Side-chain replacements in a nanobody against a bacterial adenylate cyclase

The nanobody covers a patch of strands and neighboring loops on a bacterial adenylate cyclase, where nonpolar side chains lie among charged ones.

Target sequence: MPSNIEIKARLSNPQRQHALAQQLADGPAVIIPQRDTFFPCPQGRLKLREFPGADAPAELILYRRADQPGPKQSEYQILAMPQPEESRAFLSAALGTLRTVRKTRTLYMRGQTRIHLDEVEGLGSFLELEVVLREGQTAADGQAVAEELLRLLEIPADALISGAYADLLAAQAAT

Starting nanobody: QVQLQESGGGLVQPGGSLRLSCAASGTLIFLRDFGWYRQAPGKERELVASIAINGKTKYAESVEGRFTISRDNVKNTLYLQMNSLKPEDTAMYYCRDEDSESWGQGTQVTVSS

Predicted starting complex, target first:
Amino acid sequence: MPSNIEIKARLSNPQRQHALAQQLADGPAVIIPQRDTFFPCPQGRLKLREFPGADAPAELILYRRADQPGPKQSEYQILAMPQPEESRAFLSAALGTLRTVRKTRTLYMRGQTRIHLDEVEGLGSFLELEVVLREGQTAADGQAVAEELLRLLEIPADALISGAYADLLAAQAAT
Amino acid sequence: QVQLQESGGGLVQPGGSLRLSCAASGTLIFLRDFGWYRQAPGKERELVASIAINGKTKYAESVEGRFTISRDNVKNTLYLQMNSLKPEDTAMYYCRDEDSESWGQGTQVTVSS
Repeated sequence: MPSNIEIKARLSNPQRQHALAQQLADGPAVIIPQRDTFFPCPQGRLKLREFPGADAPAELILYRRADQPGPKQSEYQILAMPQPEESRAFLSAALGTLRTVRKTRTLYMRGQTRIHLDEVEGLGSFLELEVVLREGQTAADGQAVAEELLRLLEIPADALISGAYADLLAAQAAT
Repeated sequence: QVQLQESGGGLVQPGGSLRLSCAASGTLIFLRDFGWYRQAPGKERELVASIAINGKTKYAESVEGRFTISRDNVKNTLYLQMNSLKPEDTAMYYCRDEDSESWGQGTQVTVSS
């Protein structure tokens, strides 16, 4: 199974983080529009991630992760879904839909780390770090990389969050 | 559960061409860093070509100008076009998902007259 350390944070001034991330990046930013559809799943969290405009398969993703702020290790499974629209319709008919999240992700790459700056419709701006663990690396090694990047990106500890965007949208709608 | 399956290897004369394919499951190629590696008998496995999520490619000096890495997002398949093949290109060729460090089982390329 793939292993990553993941951190999420809210951003109040995303322009600053875009500038810092571009300085840190190994190359140009990549813009990735996404539509995530979440389905009921007894075994964890199940979503279909589509890439509007990319003429690419969707990802059907099953995962769990530790519910704590700061650097985290995630486990997940991914199936490529070659017919995204049909897959969404089929899964929605079979399981129902909990939430849809639309976002535009700007990806900055630095070594083994992905710095995601997300604009999430209905929620605002976020940062997500994804540190991919290489063979021979521990979770502690990845956590150290993530913590250094939080410092360099000027992310304060009180900006860190632990919820999925779908959960944050659901909480927002309830108020 | 990344699974990678290479194909397209075989026996070819010097100067000939082959196209290797790597079919992926459990990962989307356009969202990951991928590479082609090779290992000749008695030698260490070496990077031949790589493609990053942002499309940036990189080649070993010994193959630059002759080999081209590419991907087909619809088919979720990685390719290595090998032109002007030389006997020293003889090796087992592997694709690798750099993020998960998963390897395919390899496909043999043999260049001899």

Residues are numbered sequentially along each chain, without an antibody scheme. In the binder's first binding loop, CDR1, L28, F30 and L31 gather around target F51. In CDR2, binder I53 rests against target L107, and in CDR3, binder D99 forms a salt bridge with target R114.

All structures and outcomes here are computed predictions, not laboratory measurements. Each candidate is made from, and compared with, the best design so far.

1. What does N54W do in CDR2? It brings a predicted gain and is kept. The asparagine only grazes target G27, P28, V30 and M109, whereas tryptophan lies against D26, G27, P28 and M109. Its broad ring probably suits the exposed backbone and proline of this target loop.

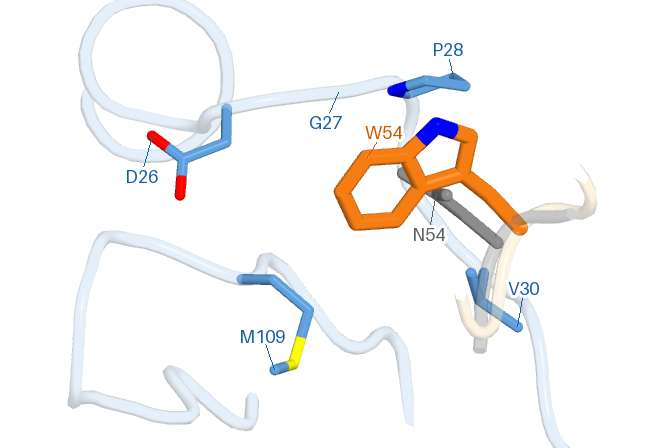
N54W beside target D26, G27, P28 and M109, with the old side chain gray, the new one orange and target residues blue. Here and below, any dashes link polar atoms that lie close in one sampled model; the description keeps to bonds found in a majority of the models.

2. How does W54D+D99S, in CDR2 and CDR3, fare? It ranks lower. Aspartate 54 merely brushes target P28 and V30, and serine 99 loses the salt bridge to target R114, although binder I53 gains contact with target V30. The missing ring, the missing charge pair or both could be responsible.

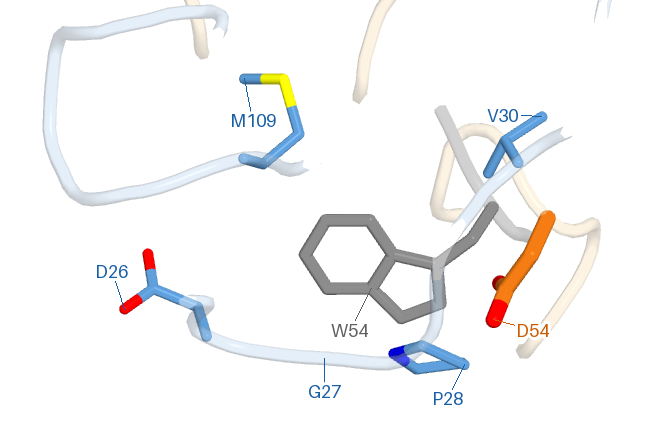
W54D with target D26, G27, P28, V30 and M109.

3. What follows from L28I+F30M in CDR1? The predicted loss is large. Beforehand, binder L28 meets target F51, P57 and E59, and binder F30 meets target F51, A54 and A56. Afterward, the nanobody cannot be placed reliably. Both new side chains are hydrophobic, which suggests that shape matters here too.

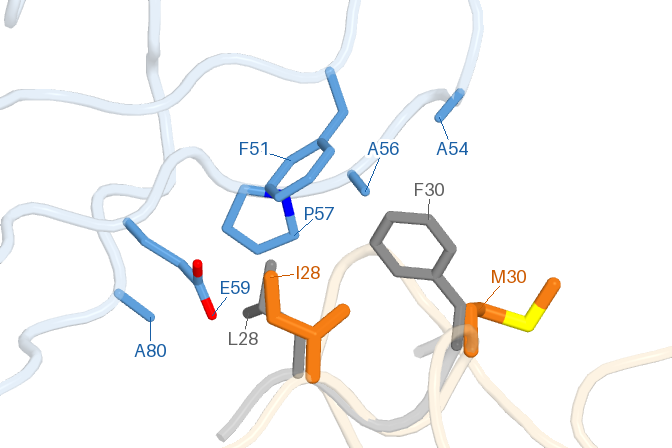
L28I+F30M laid onto the earlier design's pose, near target F51, A56, P57 and E59.

4. Where does I53V+K58D, both in CDR2, rank? It ranks higher, and both replacements carry forward. Valine keeps isoleucine's contact with target L107 and adds M109, perhaps fitting this nonpolar pair more neatly. Binder E101 also gains a hydrogen bond to the backbone of target E135. Position 58 has no consistent target contact before or after, but neither replacement is tested alone.

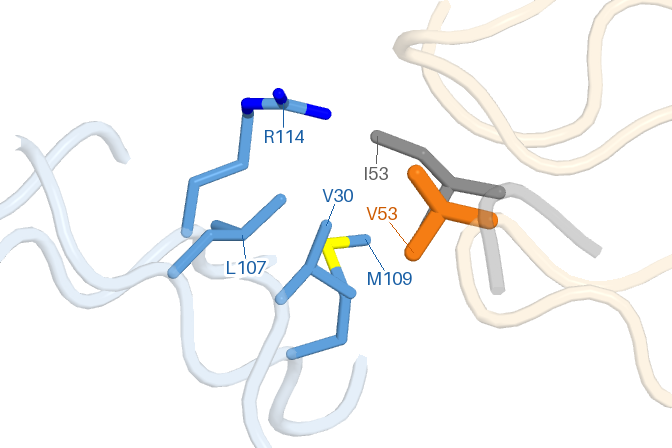
I53V among target V30, L107, M109 and R114.

5. What is the effect of L28R+F30L in CDR1? The modelled interaction gets much weaker. The original pair flanks target F51, while the candidate has no dependable placement. Putting a charge into this largely nonpolar cluster may be costly despite nearby target E59, as may removing the aromatic ring.

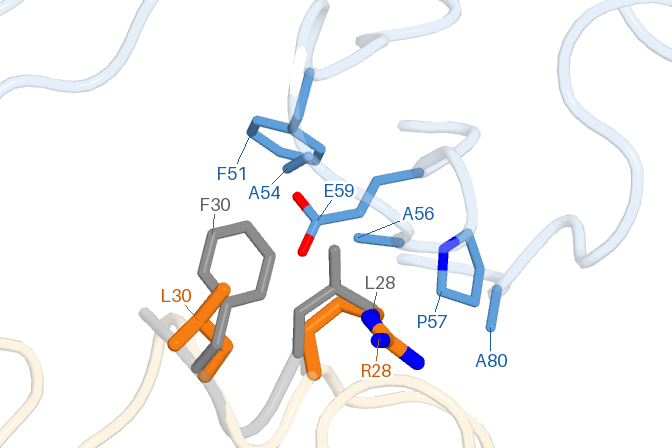
L28R+F30L with target F51, A54, A56, P57 and E59.

6. How does L28F do by itself? It is predicted to be deleterious. Phenylalanine keeps target E59 but trades F51 and P57 for I78 and A80. Binder L31, V53 and W54 lose their respective contacts with target F51, L107 and M109, though binder E101 gains a salt bridge to target R134. The bulkier residue seems to shift the whole interface.

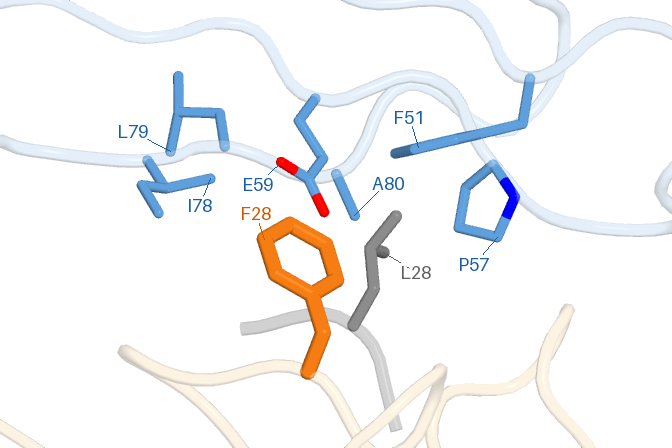
L28F amid target F51, P57, E59, I78 and A80.

7. What does E101L do in CDR3? It is predicted to be neutral and is not adopted. Like glutamate, leucine leans on target R134, but it cannot make the side-chain hydrogen bond to the backbone of target E135. That bond apparently adds little, or leucine's nonpolar contact makes up for it.

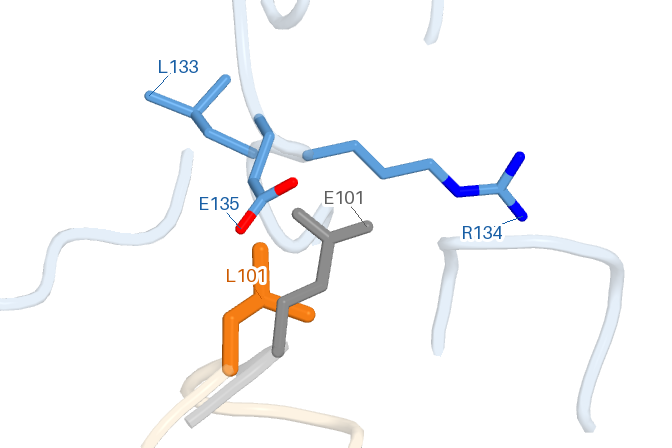
E101L next to target L133, R134 and E135.

8. How does F30L+W54F, spanning CDR1 and CDR2, compare? It ranks far lower. Binder F30 normally sits against target F51, A54 and A56, and binder W54 covers the target loop around G27. The candidate's placement is too uncertain to assign contacts. Both side chains shrink, so either might leave its surface poorly covered.

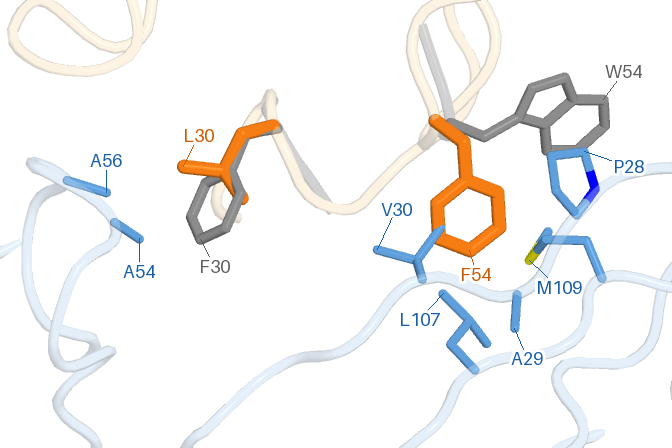
F30L+W54F laid onto the earlier design's pose, with target P28, V30, A54, A56 and M109.

9. What comes of F30H+R32K in CDR1? A large predicted loss results, with no reliable binding arrangement. Histidine offers a smaller, more polar ring than the phenylalanine beside target F51, while lysine retains the positive charge that binder R32 holds near target R114. Losing the nonpolar ring is a plausible cause, but the effects cannot be separated.

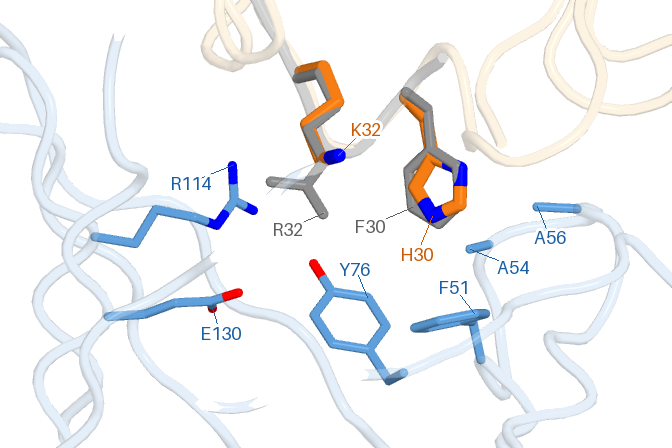
F30H+R32K with target F51, A54, A56 and R114.

10. Where does R32H+W54N, in CDR1 and CDR2, land? It ranks much lower. Histidine eases the meeting of like charges but makes scant contact with target R114. Asparagine keeps only target M109 among tryptophan's partners, and binder L31, V53 and E101 lose contacts with target I32, M109 and R134, respectively. Undoing N54W, a predicted gain on its own, likely contributes.

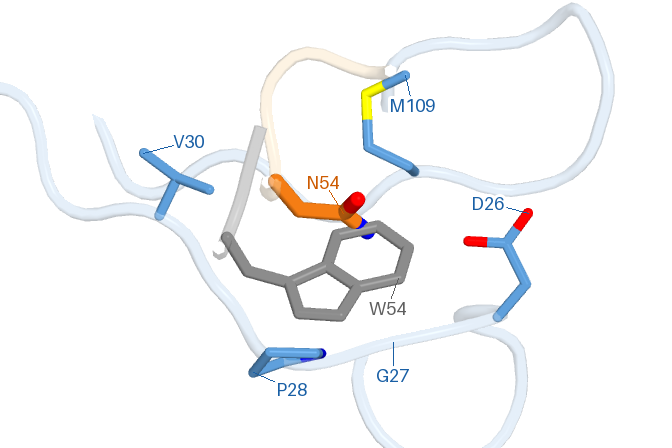
W54N alongside target D26, G27, P28 and M109.

11. What happens with F30V+W54E? The pair is predicted to be strongly deleterious. It removes the rings that meet target F51 and the target loop from D26 to P28, and no trustworthy placement emerges. Valine may be too short, and glutamate may be unwelcome near acidic target D26.

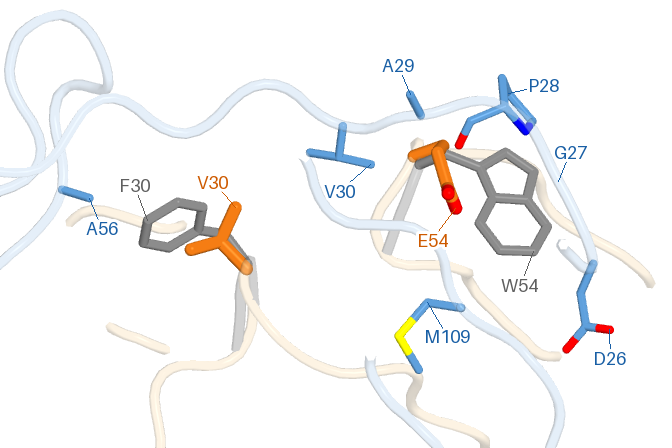
F30V+W54E laid onto the earlier design's pose, near target D26, P28, A56 and M109.

12. How does L31Y in CDR1 fare? The modelled interaction gets weaker. Tyrosine preserves leucine's contacts with target I32 and F51, along with the hydrogen bond from its own backbone to target R114. The contacts therefore do not explain the result, though the larger, more polar side chain may fit less comfortably.

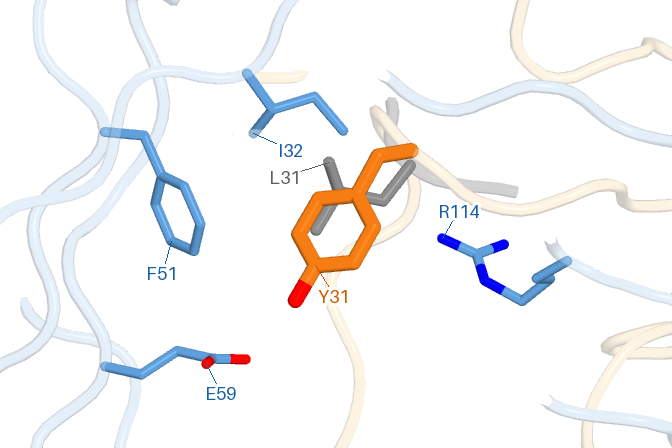
L31Y with target I32, F51, E59 and R114.

13. What does D33N do in CDR1? It is predicted to be beneficial and joins the best design so far. Both residues only skim target M109, so the contacts offer no explanation. One possibility is that a neutral amide is easier than a charged carboxylate to shield from water near methionine.

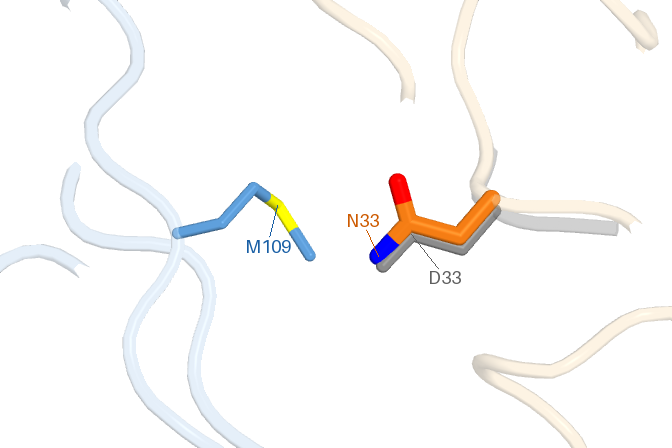
D33N beside target M109.

14. What is the result of L28Y+L31A in CDR1? It gives a large predicted loss. Tyrosine keeps target F51 and E59, hydrogen bonding to the latter, but loses P57. Alanine retains the backbone bond to target R114 but no longer reaches I32 or F51. Binder V74 gains a backbone hydrogen bond with target D55, and binder D99 and E101 settle against target R114 and V132. These additions apparently cannot make up for the lost nonpolar contacts.

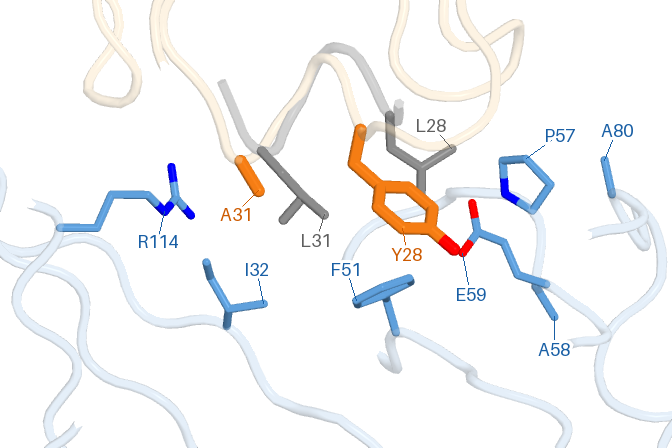
L28Y+L31A among target I32, F51, P57, E59 and R114.

15. How does W54S in CDR2 compare? It ranks far lower. Serine touches target P28 but gives up D26, G27 and M109. As the only replacement, it pins the predicted loss on position 54 and supports the idea that broad coverage of this loop matters.

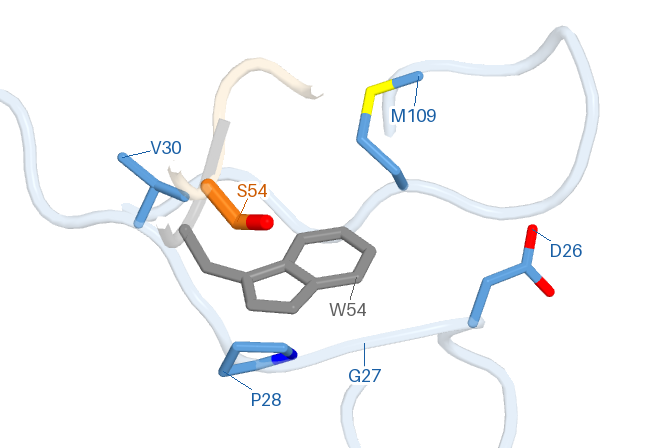
W54S with target D26, G27, P28, V30 and M109.

16. What follows from R32Y+S100R, in CDR1 and CDR3? The modelled interaction gets stronger, and both are kept. Tyrosine rests against target R114, where arginine had placed a like charge, and arginine 100 lies along target V132, which serine hardly reached. Binder D99 loses its salt bridge to target R114. Relieved repulsion and added contact could both help, and neither replacement can take sole credit.

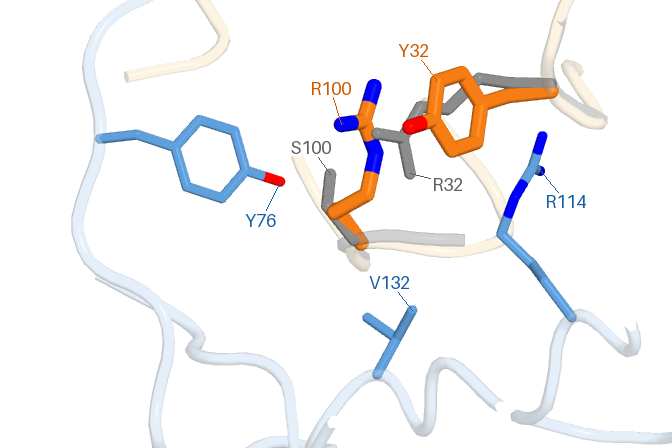
R32Y+S100R near target Y76, R114 and V132.

Candidate 16 is the best design overall. It carries R32Y+D33N+I53V+N54W+K58D+S100R, ranks far higher than the start and has a confidently predicted interface.

Final nanobody: QVQLQESGGGLVQPGGSLRLSCAASGTLIFLYNFGWYRQAPGKERELVASIAVWGKTDYAESVEGRFTISRDNVKNTLYLQMNSLKPEDTAMYYCRDEDRESWGQGTQVTVSS

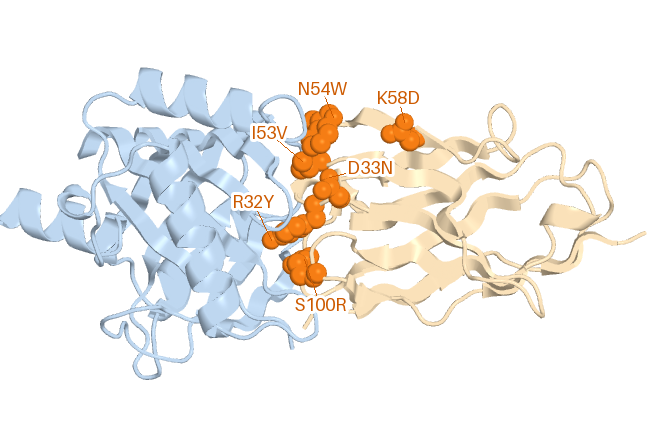
The whole final complex, with the target pale blue, the binder pale orange and side chains that differ from the start as orange spheres.

The predictions favor a binder with two largely nonpolar anchors. One is L28, F30 and L31 around target F51. Leucine ranks above the aromatic replacement tried alone at either 28 or 31. Every candidate lacking F30 loses its reliable placement, although each also carries a second replacement. The other anchor is tryptophan at binder position 54, spread over target D26, G27, P28 and M109, with binder V53 beside it on target L107 and M109.

Around these anchors, the predictions prefer neutral asparagine to aspartate at binder position 33, and favor Y32 and R100 as a pair, facing target R114 and V132. Polar links from CDR3 look more negotiable: binder E101 tolerates leucine, and the best design does without the salt bridge from binder D99. The changes to avoid, on these predictions, are shrinking binder W54, reshaping the three hydrophobic CDR1 residues, and trading their close fit for extra hydrogen bonds.